Side-chain substitutions in a minibinder against a ParB/Sulfiredoxin domain-containing protein

Our target was a ParB/Sulfiredoxin domain-containing protein: MTKTFMMKLSKLQPSQLYISSEKLAEVMKTFDSANPEIIEPIPIKQLGNELIFVDGHTRAFAAFLHNFSEVPVYWEDEELDWDAYEICVAWCKKERIHTIADLKNKVVSQKDYEILWYRRCEEMQQNLAKRQQKEGNMTNHKNFDCTEQL

The starting binder was: DDEVDIEMEDVDDEAGLQRLLQRIIQRARQIARRRRNPNIRFRFRFRFRGREARVVLRGRDVLNPERAERMLRFFFLQALRGVGTLRPPWDD

Structure prediction before any mutation:
């Protein structure tokens, strides 16, 4: 059973650059402004000396907008795609996004979110796939090439 | 709570992948609506060119078909990297 606890939003480093305005509106419809404890707990993990969001940026941003300083969290037990997460956190830091509050100017339409975030992540993963094939170690099987027929 | 397994067929090209994703997401949406359980989990299993991935999406993800498709495509790209099924960096 996953144990939950309250954590200050100011201690959590974002791992995404944008918030969808449509997803935010949906989250806000069910938000209890008086009781942050009922927020679905947000998965976090350690990266170096920092605690990062694994997921749940929309819920955390909604909590920020309701003037909550803390949210319920839990330690993600799944293994993360660390190559991808490190890149995403680095993107946030480069744009000076260190807390959820720093996403206040990054709320975009769902259509822009799909281009600015999902396409970005897709391209990053394609670049990682090309790097793995270039290194050509124990995965040097020629039965698939990501440029071939997807 | 509730957990549903959805097995995916092998696909050979982009058009086949697109049709498969649309079909399985639509099936998952219908189940999610009937169960009325926001914590329902859908286990998608797919195989492409000898690589296998297992992906878990929540009911809220499958009720948004564009999101569900994007998440499944991301896991598909992970399978091409040969890294197995790892938690991807995206919100919701």

Every structure and outcome here was predicted by computer, and none was checked in the laboratory.

In round one, after arginine 49 to asparagine and leucine 77 to alanine, the binder was predicted to hold the target more loosely than the starting design did. Leu77 had rested against the target's helical Glu122, Gln125 and Gln126, and Arg49 against its Gln149. Alanine probably covered too little surface, but the variant could not be placed reliably, so the cause remained uncertain. We kept the starting design.

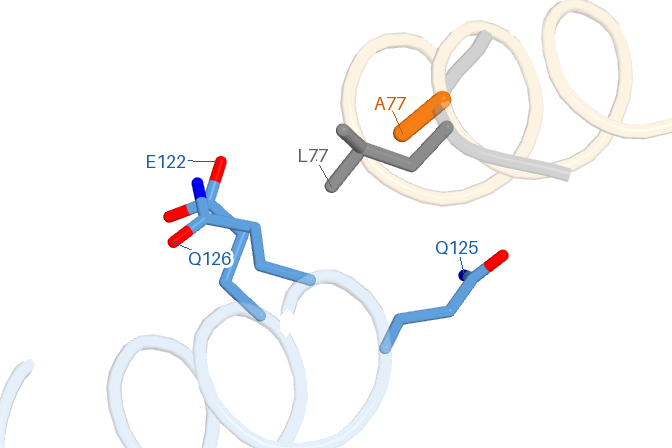
Leucine 77 (gray) to alanine (orange), overlaid on the earlier pose, with target Glu122, Gln125 and Gln126 in blue. Throughout, dashed lines are the polar contacts of just the one model drawn; the text goes by what most predictions agree on, which may be fewer bonds.

In round two, arginine 67 to threonine was predicted to enhance affinity greatly. Arg67, in the binder's third helix, had sat near the target's Lys23, positive beside positive. Threonine made no consistent contact, so the benefit plausibly came from removing repulsion. The binder also shifted, and its strand residues Arg43 and Arg54 formed salt bridges with target Glu78. This became the current lead.

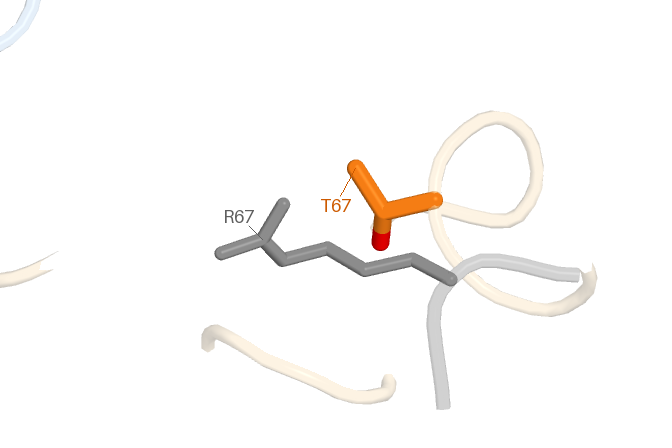
Arginine 67 to threonine, with the old binder overlaid on the new pose.

Round three introduced valine 56 to arginine and phenylalanine 74 to methionine, and what we got was an improvement in predicted binding. On the binder's third strand, arginine reached the target's acidic Glu76 and Glu78, which valine had not. Methionine kept phenylalanine's contacts with target Cys121 and Glu122 but gave up Tyr118. Either substitution could have helped, and both went forward.

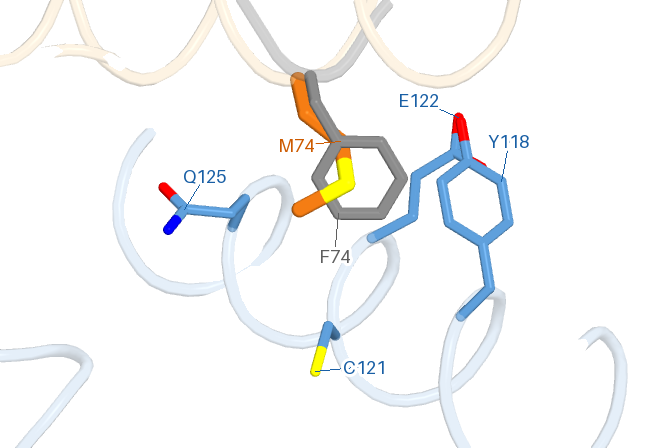
Phenylalanine 74 to methionine, with target Tyr118, Cys121, Glu122 and Gln125.

With glutamine 78 to glycine and arginine 81 to tyrosine in round four, the modelled complex seemed far more loosely bound. Arg81, in the third helix, had made a salt bridge to target Asp81 and a hydrogen bond to Gln125; tyrosine made neither. Glycine lost glutamine's contact with Gln125 and may also have destabilized the helix. The current lead stood.

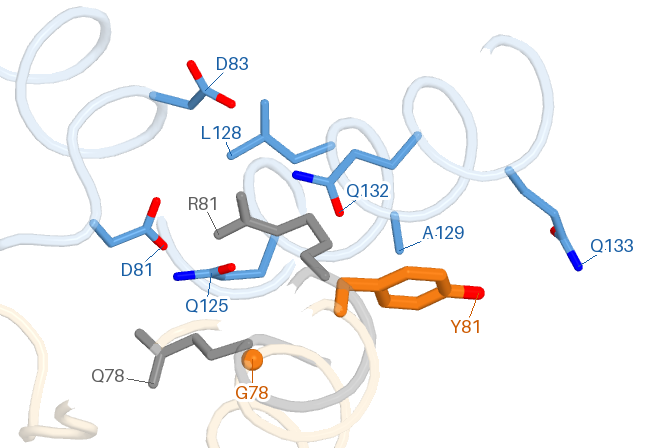
Arginine 81 to tyrosine and glutamine 78 to glycine, with target Asp81, Gln125, Ala129 and Gln132.

In round five, the computed verdict on arginine 58 to asparagine and methionine 71 to phenylalanine was steady binding. Removing Arg58 from the third strand cost a salt bridge to target Glu40 but ended an unfavorable approach to Arg59, perhaps an even trade. Phenylalanine found the target's Tyr118. Neither substitution was kept.

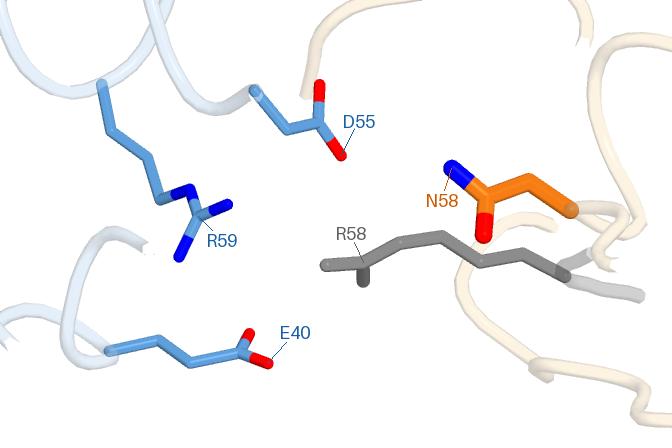
Arginine 58 to asparagine, with target Glu40, Asp55 and Arg59.

After round six's arginine 70 to lysine and proline 89 to glutamate, the binder was expected to hold on more loosely than the current lead. Lysine traded packing against target Tyr118 for a salt bridge to Glu114. In the binder's tail, glutamate gained a hydrogen bond to target Gln125 but brought negative charge near Asp81. That repulsion, or losing proline's rigidity, may have outweighed the gains, and both substitutions were dropped.

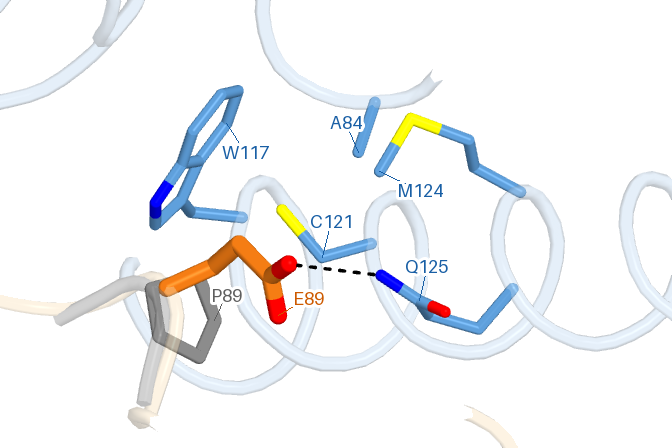
Proline 89 to glutamate, with target Trp117, Cys121 and Gln125.

In round seven, arginine 56 to valine with methionine 71 to leucine was predicted to preserve affinity. The salt bridges from position 56 to target Glu76 and Glu78 vanished, and leucine, like methionine, made no lasting contact. Those bridges therefore looked dispensable, hinting that Met74 had mattered more in round three. The current lead stayed, with Arg56.

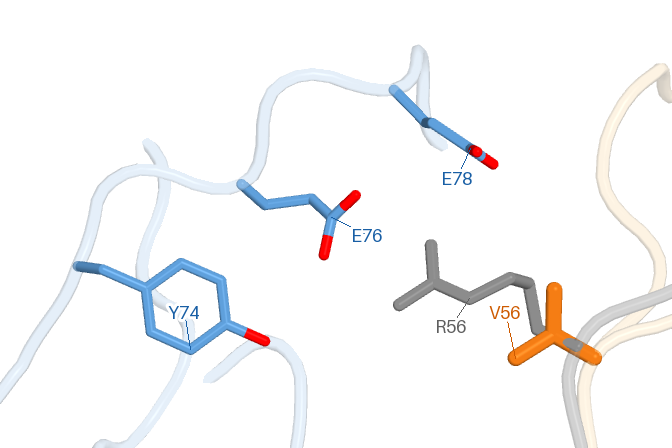
Arginine 56 to valine, with target Tyr74, Glu76 and Glu78.

Round eight brought arginine 56 to asparagine and arginine 73 to valine, and we got a decline in predicted binding. Asparagine replaced the salt bridges with a hydrogen bond to target Glu78. Valine, in the third helix, still touched target Glu122 but could not pair with its charge as arginine had. Since Arg56 had just seemed expendable, losing Arg73 was the likelier cause. Neither went forward.

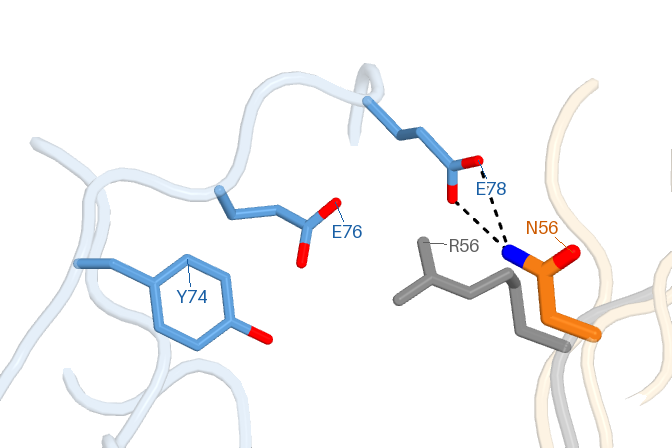
Arginine 56 to asparagine, with target Tyr74, Glu76 and Glu78.

With glutamine 78 to methionine and proline 88 to glycine in round nine, the modelled complex seemed more tightly bound. Methionine kept the contact with target Gln125 and extended to Asp81. Proline had made no stable contact, and glycine only grazed target Val54, Asp55 and Tyr85, though its flexibility may have helped the tail settle. Elsewhere, binder Asp61 paired with target Lys23. Both substitutions entered the current lead.

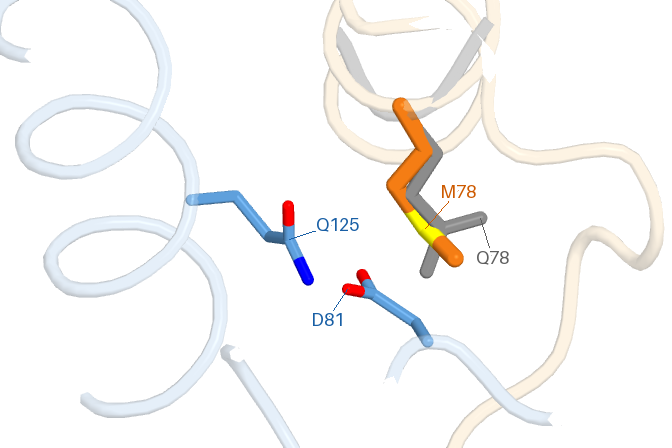
Glutamine 78 to methionine, with target Asp81 and Gln125.

For round ten's methionine 78 to tyrosine and valine 83 to asparagine, the computed verdict was much worse binding. Tyrosine stayed against target Asp81 but lost Gln125. Asparagine, in the tail, exchanged valine's packing against Asp81 for hydrogen bonds to target Asp83 and Gln132. Farther along, the tail lost backbone hydrogen bonds to target Lys23 and Gly56, suggesting that the disturbance had spread. The variant was set aside.

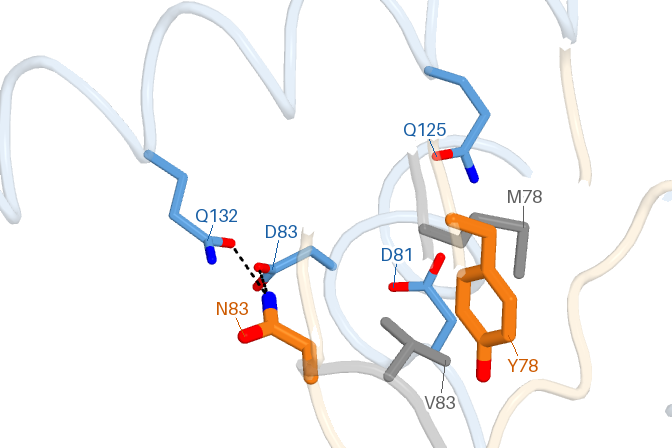
Valine 83 to asparagine and methionine 78 to tyrosine, with target Asp81, Asp83, Gln125 and Gln132.

In round eleven, arginine 54 to asparagine with methionine 78 to phenylalanine was predicted to reduce affinity sharply. Asparagine lost the salt bridge to target Glu78, phenylalanine kept Gln125 but lost Asp81, and the binder shifted. Neither aromatic ring had spanned both neighbors as flexible methionine did, although neither was tested alone. The current lead remained.

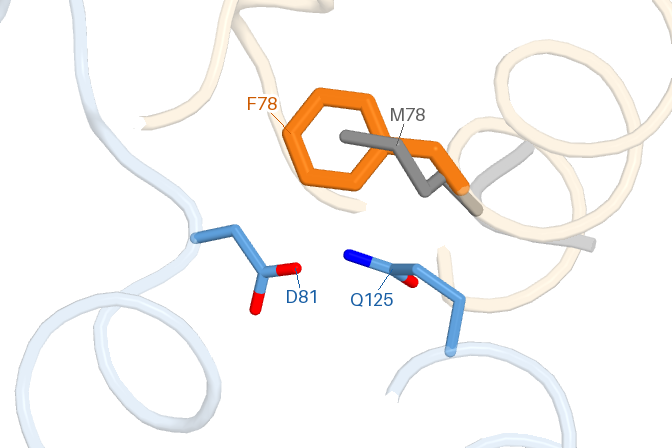
Methionine 78 to phenylalanine, with target Asp81 and Gln125.

Introducing methionine 71 to glutamate and arginine 73 to lysine in round twelve gave a decline in predicted binding. By now Met71 lay against the target's Tyr118, and glutamate abandoned that contact. Lysine preserved the salt bridge to target Glu122, so suspicion fell more on replacing a hydrophobic side chain with an acid. Both were discarded.

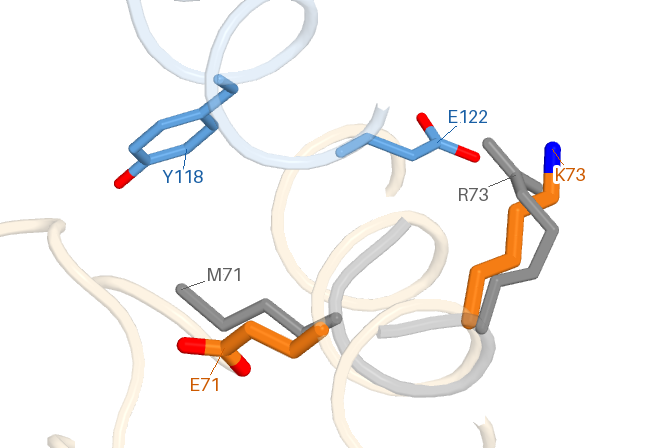
Arginine 73 to lysine and methionine 71 to glutamate, with target Tyr118 and Glu122.

With arginine 58 to lysine and arginine 70 to isoleucine in round thirteen, the modelled complex seemed about as tightly bound. Lysine lost the bridge to target Glu40. Isoleucine still leaned on target Tyr118 and Glu122, shedding both attraction to Glu122 and repulsion from Arg119, which may have cancelled. The current lead was unchanged.

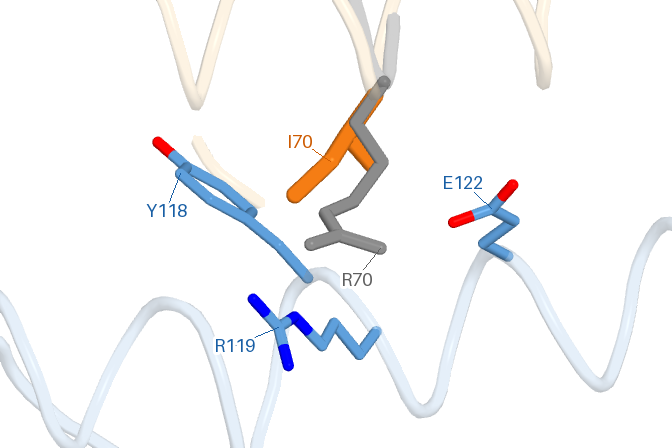
Arginine 70 to isoleucine, with target Tyr118, Arg119 and Glu122.

In round fourteen, the verdict on arginine 43 to glutamine and arginine 81 to glutamate was that predicted binding worsened. Reversing the charge at position 81 removed salt bridges to target Asp81 and Asp83, while glutamine only brushed Arg43's former partner, target Glu78. Both took positive charge away from acidic surfaces, a likely explanation, and neither was retained.

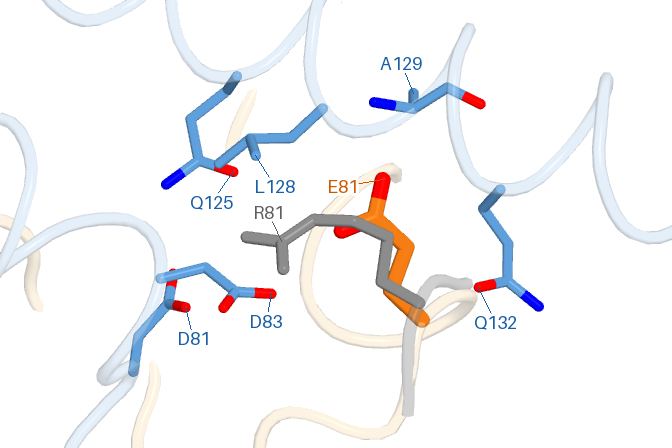
Arginine 81 to glutamate, with target Asp81, Asp83, Ala129 and Gln132.

After aspartate 92 to glutamine in round fifteen, the binder was predicted to hold on about as tightly as the current lead. This terminal residue lost its salt bridge to target Lys23, met Val27, and kept its backbone hydrogen bonds to Arg59. The backbone perhaps mattered more than the side chain here. Asp92 stayed.

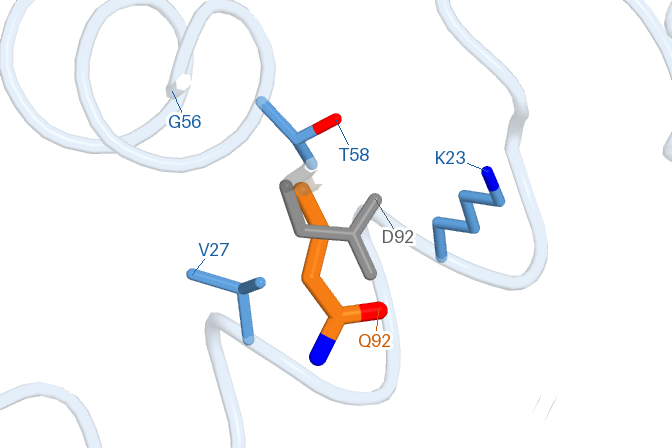
Aspartate 92 to glutamine, with target Lys23, Val27, Gly56 and Thr58.

In round sixteen, arginine 58 to lysine with arginine 81 to tyrosine was predicted to reduce affinity greatly. Lysine lost hold of target Glu40. Tyrosine lay along target Ala129, Gln132 and Gln133, without arginine's bonds to Asp81, Asp83 and Gln125. Because Lys58 had been tolerated in round thirteen, tyrosine was the probable cause. The variant was rejected.

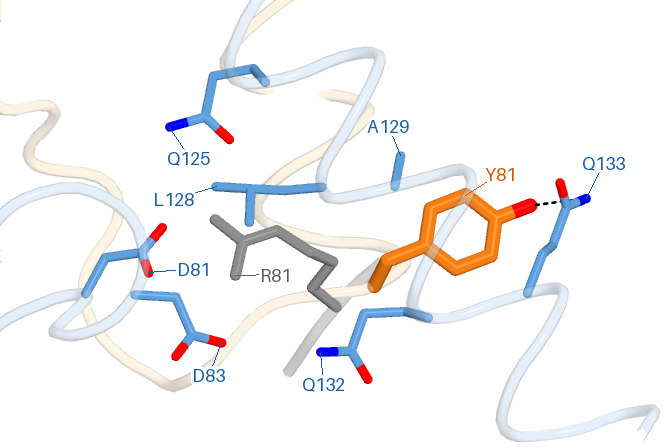
Arginine 81 to tyrosine, with target Asp81, Asp83, Gln125, Ala129, Gln132 and Gln133.

The best design was therefore round nine's, carrying Arg56, Thr67, Met74, Met78 and Gly88, and predicted to bind far better than the start: DDEVDIEMEDVDDEAGLQRLLQRIIQRARQIARRRRNPNIRFRFRFRFRGREARVRLRGRDVLNPETAERMLRMFFLMALRGVGTLRGPWDD

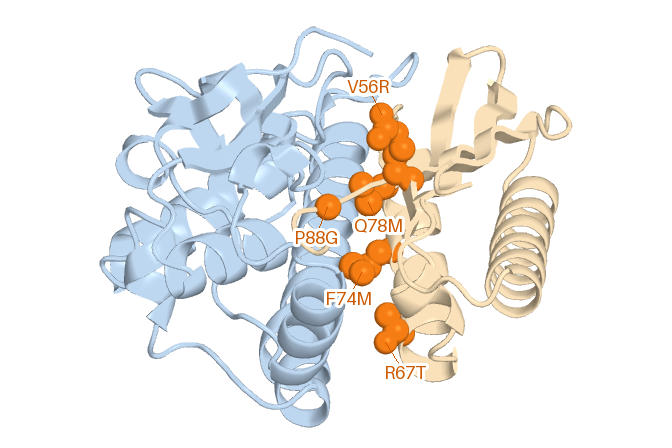
The final complex, with the target pale blue, the binder pale orange and the substituted side chains as orange spheres.

So what did the predictions favor? They favored positive binder side chains facing the target's acids: above all Arg81 at Asp81 and Asp83, and probably Arg73 at Glu122 and Arg43 and Arg54 at Glu78. They favored flexible or aliphatic packing along the target helix running through Tyr118 to Gln126, supplied by the binder's Met71, Met74, Leu77 and Met78, and a tail that kept Pro89 and its backbone hydrogen bonds. Binder positions 56, 58, 70 and 92 appeared more forgiving.

The clearest single gain came from small, neutral threonine at binder position 67, so the first thing to avoid was arginine there, beside the target's Lys23. On the less direct evidence of paired substitutions, the predictions also disfavored glycine or aromatic rings at binder position 78, tyrosine or glutamate at 81, and glutamate at 71 or 89.